The target is an HRDC domain-containing protein from Bacillota.

Target sequence: MPIEDTPIYKELREYRIVKSREERIKAYYIYNNAQMEQIIAEMPETYGELMQIKGFADKNCSKYGDAIIDIVKKHK

Starting antibody Fv, numbered sequentially along each chain: VH: EVKLVESGGGLVQPGGSLSLSCAASGFTLSYRYMTWVRQPPGKALEWLALIRNMFRGGTTEYSASVKGRFTISRDNSQSILYLQMNALRAEDSATYYCTRQVGRSGAMNYWGQGTTLTVSS VL: DIQMTQSPASLSVSVGETVTITCRATKNIDNKLAWYQQKQGRSPQLLVYAANFLADGVPSRFSGSGSGTQFSLRINSLQSEDFGNYYCQHGYSFPLTFGGGTKLEIK

All structures and binding effects described here are computed, and however plausible, none has been measured.

Trial 1 makes heavy F27W in CDR-H1 and heavy F55L in CDR-H2. Phe27 grazes target Lys76, while Phe55 rests on target Ile3, Thr6 and Ile40. The score is essentially unchanged, and the starting antibody remains the working design. Trp27 packs against Lys76 and Leu55 keeps both isoleucines, but two light-chain contacts with target Gln52 disappear, so gains and losses may cancel.

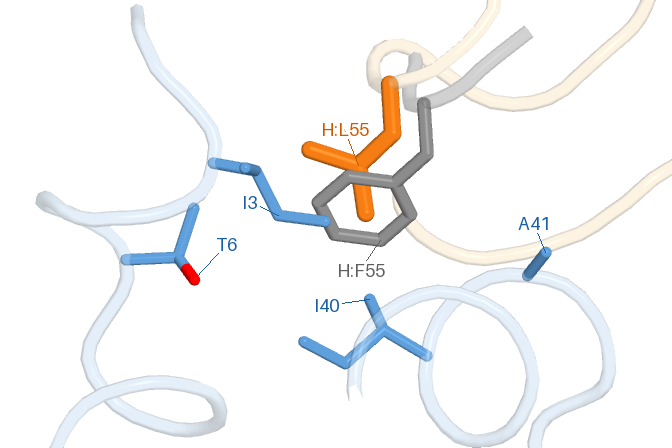
Heavy F55L near target Ile3, Thr6, Ile40 and Ala41, with the old side chain gray, the new one orange and the target blue. These views use one predicted model apiece and draw its polar contacts as dashes; the discussion ignores those that don't recur across predictions.

Trial 2 pairs heavy G103R in CDR-H3 with light F53H in CDR-L2. Gly103 skims target Ala41 and Glu42, and Phe53 lies against target Gly48 and Met51. The variant is inferior by the score and is dropped. No reliable pose emerges, though the more polar histidine may suit that nonpolar helical surface poorly.

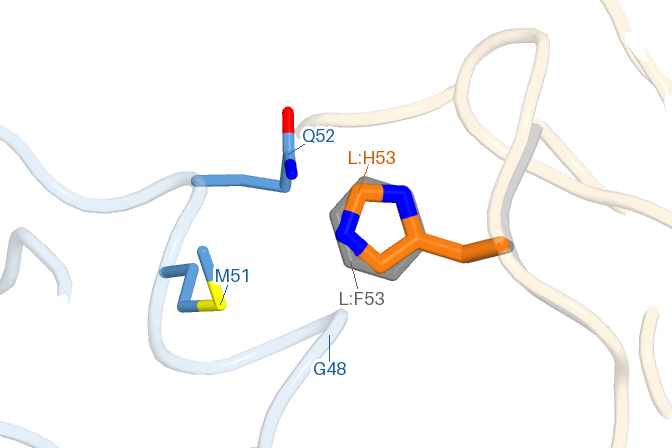
Light F53H near target Gly48, Met51 and Gln52.

Trial 3 introduces heavy Y31S in CDR-H1 and heavy N109D in CDR-H3. Tyr31 packs against target Met43 and His75, and Asn109 just reaches target Glu49. By the score, the pair is inferior and is set aside. Its placement is uncertain, but losing an aromatic ring or adding an acid near Glu49 could each be responsible.

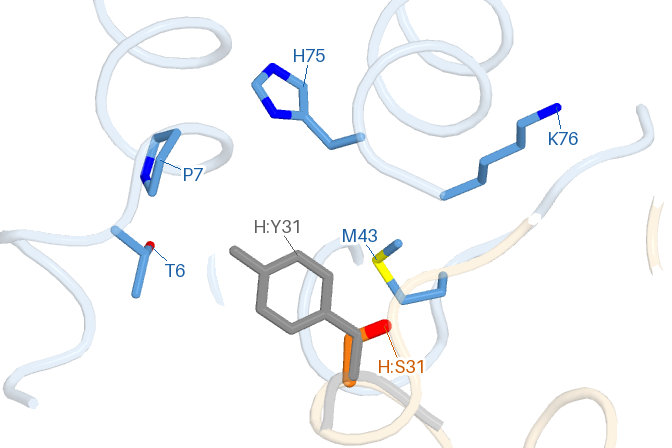
Heavy Y31S, laid onto the earlier pose, near target Met43, His75 and Lys76.

Trial 4 combines heavy Y110E in CDR-H3 with light F53I. Tyr110 brushes target Glu45, and Phe53 covers target Gly48 and Met51. This variant also proves inferior and is not kept. The model cannot place it confidently. Glu110 might repel Glu45, and isoleucine may cover the helix less well than a flat ring.

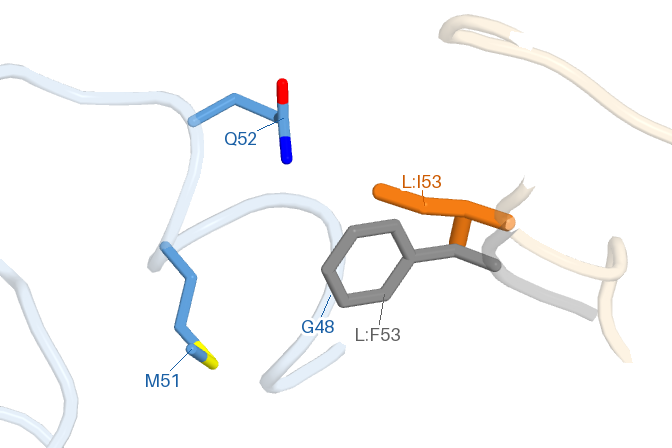
Light F53I near target Gly48, Met51 and Gln52.

Trial 5 tests heavy F55V and, in CDR-H3, heavy R104Y. Phe55 contacts target Ile3, Thr6 and Ile40, while Arg104 meets target Glu42 through packing, a salt bridge and a backbone hydrogen bond. The result is level with the working design, which stays. Val55 trades Thr6 for Ala41, and heavy Arg56 gains a hydrogen bond to target Gln38. Tyr104 loses only the salt bridge, suggesting that this charge pair is dispensable or compensated.

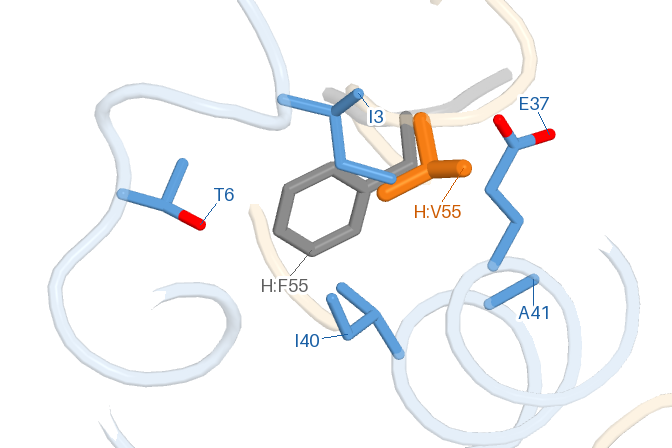
Heavy F55V near target Ile3, Thr6, Ile40 and Ala41.

Trial 6 changes neighbors in CDR-H2, with heavy M54W and F55M. Met54 only grazes target Met1 and Thr6, beside the Phe55 contacts with Ile3, Thr6 and Ile40. The variant is far superior by the score and becomes the working design. Trp54 now covers Ile3 and Thr6, and Met55 lies against Ile3, Ile40 and Ala41. A broad ring beside a flexible chain probably fills this largely hydrophobic patch better, outweighing lost light-chain hydrogen bonds to target Thr46 and Gln52. Neither substitution is tested alone.

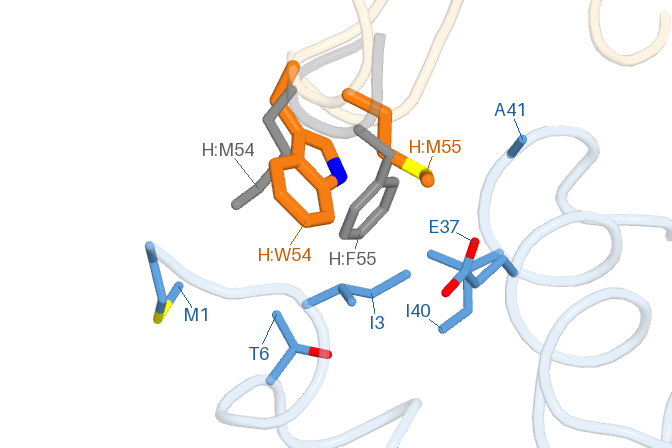
Heavy M54W and F55M near target Ile3, Thr6, Ile40 and Ala41.

Trial 7 makes heavy Y33S in CDR-H1 and heavy V102L in CDR-H3. Tyr33 has no stable target contact, and Val102 packs against target Glu49. The score rates the pair superior, and both substitutions carry forward. Ser33 likewise makes no stable contact, and Leu102 stays on Glu49. Elsewhere, heavy Arg32 hydrogen-bonds to the target Glu42 backbone, heavy Arg56 forms a salt bridge with Glu42, and heavy Met55 reaches target Glu37. The benefit may therefore be indirect, arising as the loops settle.

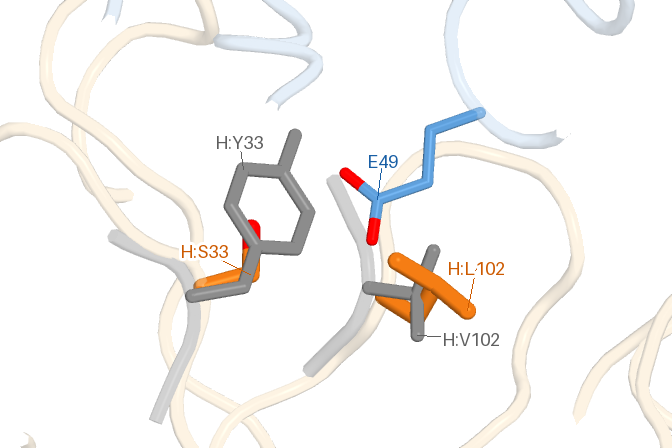
Heavy V102L and Y33S, shown with target Glu49.

Trial 8 couples heavy M55F with light F53M. Met55 spans target Ile3, Glu37, Ile40 and Ala41, and Phe53 sits on target Gly48 and Met51. The outcome is far inferior, so both are discarded. Phe55 retains only Ile3, and Met53 only Gly48. Both patches lose packing, and the rigid ring at heavy 55 may fit poorly now that Trp54 is its neighbor.

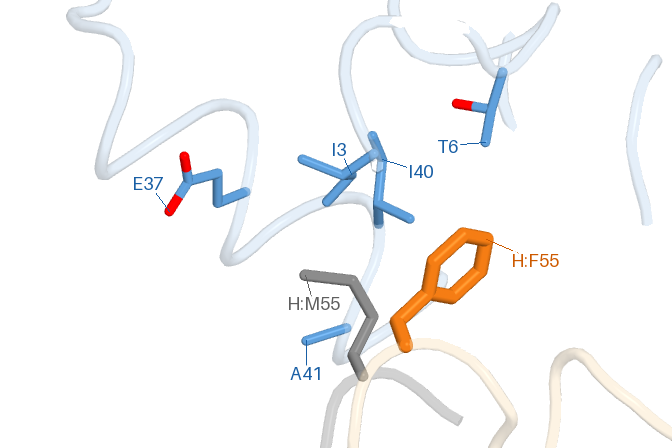
Heavy M55F near target Ile3, Glu37, Ile40 and Ala41.

Trial 9 applies heavy Y31E and M55I. Tyr31 rests on target Met43, and Met55 on target Ile3, Glu37, Ile40 and Ala41. Far inferior by the score, the variant is rejected. It has no dependable pose to interpret, but glutamate is an unlikely partner for methionine, and branched isoleucine may lack the reach of Met55.

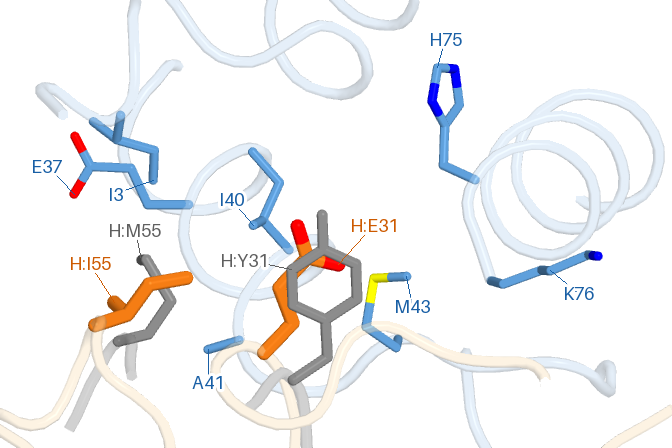
Heavy M55I and Y31E near target Ile3, Ile40, Ala41 and Met43.

Trial 10 joins heavy R104N with light A50Y in CDR-L2. Arg104 packs against target Glu42 and bonds to it through the backbone, while Ala50 skims target Gln52. The working design stands, as the variant is inferior. Tyr50 gains packing on Gln52, but Asn104 keeps only the backbone bond, and the hydrogen bond from light Tyr49 to the target Glu49 backbone is lost. Since tyrosine preserved packing at heavy 104, side-chain size may matter more there than charge.

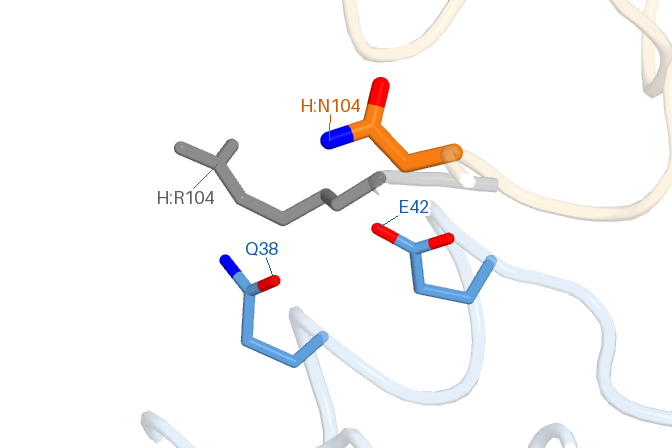
Heavy R104N near target Gln38 and Glu42.

Trial 11 makes light Y49N in the framework and light D56E in CDR-L2. Tyr49 packs against target Gly48 and Gln52 and hydrogen-bonds to the Glu49 backbone, whereas Asp56 brushes target Thr46. The score marks the pair far inferior, and it is dropped. Glu56 remains peripheral, but Asn49 loses all stable contact. The shorter side chain's failure to reach the helix is the likelier cause.

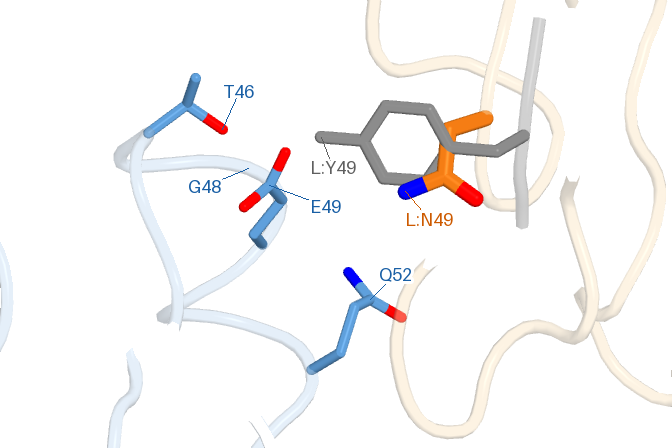
Light Y49N near target Gly48, Glu49 and Gln52.

Trial 12 introduces heavy T28E and R32F in CDR-H1. Thr28 hydrogen-bonds to the target Lys76 backbone. Arg32 bonds to the backbones of target Glu42 and Met43, packs against Met43 and forms a salt bridge with Glu45. This variant is far inferior and goes no further. The antibody adopts a different pose, with Phe32 on target Gly48, Glu49 and Gln52, and Glu28 without a stable partner. Phenylalanine cannot reproduce arginine's polar network, which probably anchors the original orientation.

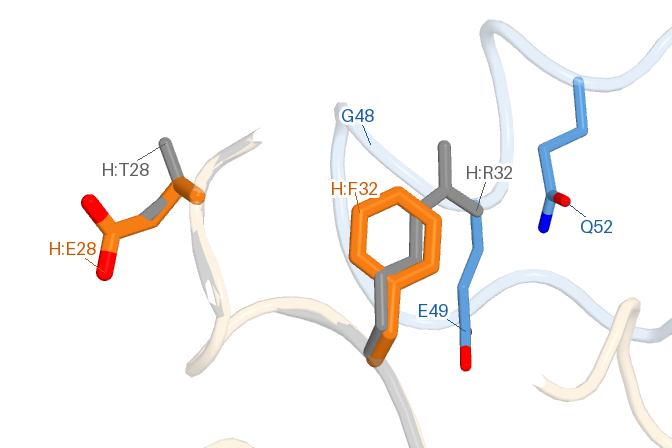
Heavy R32F and T28E near target Gly48, Glu49 and Gln52, with the old binder laid onto the new pose.

Trial 13 tests heavy R56Y in CDR-H2 with heavy G103F. Arg56 has a hydrogen bond to target Gln38 and a salt bridge with Glu42, which Gly103 only grazes. The pair is superior by the score and enters the working design. Tyr56 merely brushes target Ala41, but Phe103 packs against Ala41 and Glu42 and makes a backbone hydrogen bond to Glu42. Heavy Arg104 also reaches target Gln52. The added coverage plausibly outweighs the lost polar contacts.

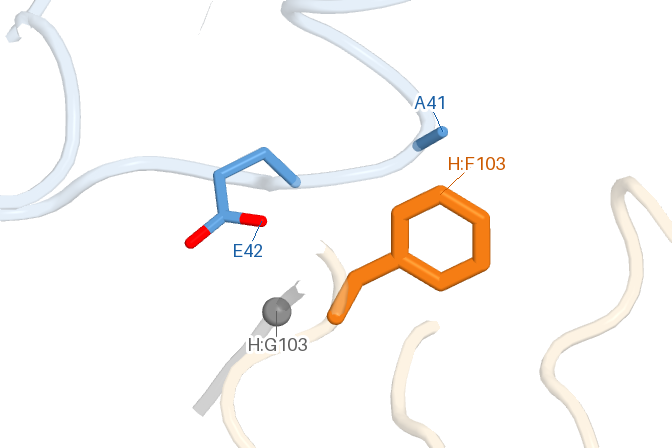
Heavy G103F near target Ala41 and Glu42.

Trial 14 makes heavy Y56R and, in CDR-L3, light Y92A. Tyr56 lightly touches target Ala41, and Tyr92 has no stable contact. The score hardly moves, and the working design is retained. Arg56 packs against Ala41 and bonds to its backbone, while heavy Phe103 loses its packing and Ala92 makes no stable contact. Heavy 56 and 103 may offer alternative ways to cover Ala41, and Tyr56 alone seems unlikely to explain the preceding gain.

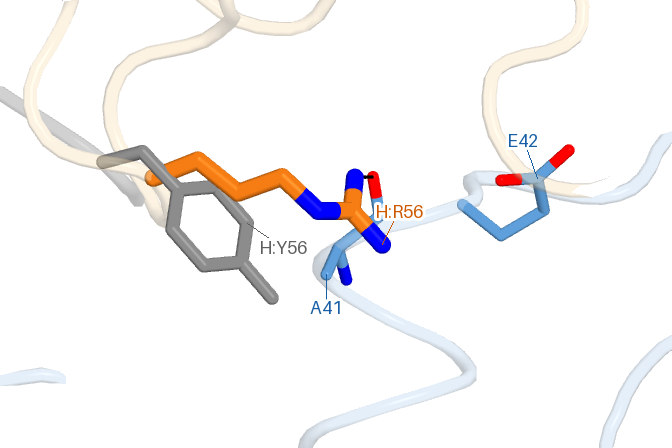
Heavy Y56R near target Ala41 and Glu42.

Trial 15 pairs heavy N53K in CDR-H2 with light A50R. Asn53 hydrogen-bonds to the target Ala41 backbone, and Ala50 lies just within reach of target Gln52. The result is far inferior and is rejected. No convincing pose is found, but either long, charged side chain might crowd a site occupied by a small one.

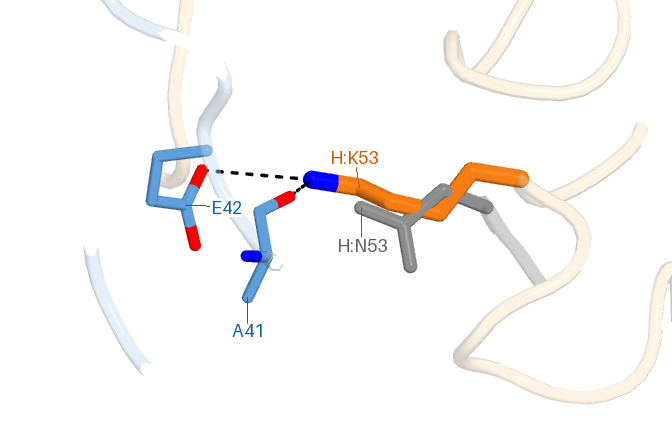
Heavy N53K near target Ala41 and Glu42.

The best design comes from trial 13 and carries heavy Y33S, M54W, F55M, R56Y, V102L and G103F, with the light chain unchanged. It is far superior to the start by the score, and its interface is predicted with confidence.

Final sequence: VH: EVKLVESGGGLVQPGGSLSLSCAASGFTLSYRSMTWVRQPPGKALEWLALIRNWMYGGTTEYSASVKGRFTISRDNSQSILYLQMNALRAEDSATYYCTRQLFRSGAMNYWGQGTTLTVSS VL: DIQMTQSPASLSVSVGETVTITCRATKNIDNKLAWYQQKQGRSPQLLVYAANFLADGVPSRFSGSGSGTQFSLRINSLQSEDFGNYYCQHGYSFPLTFGGGTKLEIK

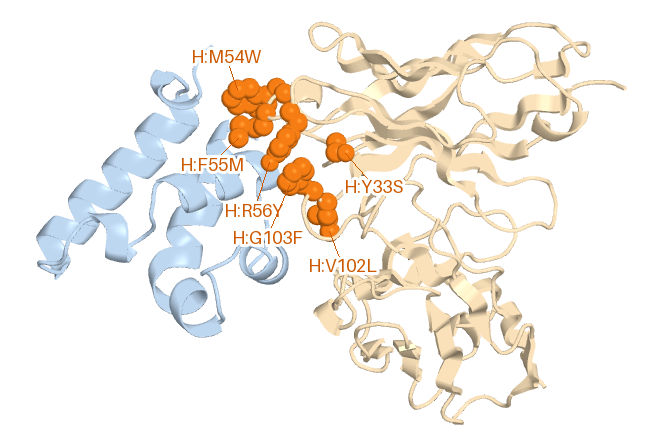
The final complex, with the target pale blue, the binder pale orange and side chains that differ from the start as orange spheres.

The predictions favor hydrophobic coverage around a polar anchor, although paired substitutions leave individual contributions uncertain. Target Ile3, Thr6, Ile40 and Ala41 suit a large aromatic at heavy 54 beside a flexible methionine at heavy 55. Heavy Phe103 covers target Ala41 and Glu42, helped at Glu42 by a large side chain at heavy 104, while heavy Leu102 rests on target Glu49. Heavy Arg32 and Arg100 pair with target Glu45, and heavy Asn53 bonds to the target Ala41 backbone. Aromatics are preferred at heavy 31, against target Met43, and at light 49 and 53, along the target helix from Gly48 to Gln52. The modelled outcomes argue against replacing those rings or heavy Arg32, placing acids near target Glu45 or Glu49, and putting long basic side chains at heavy 53 and light 50 together.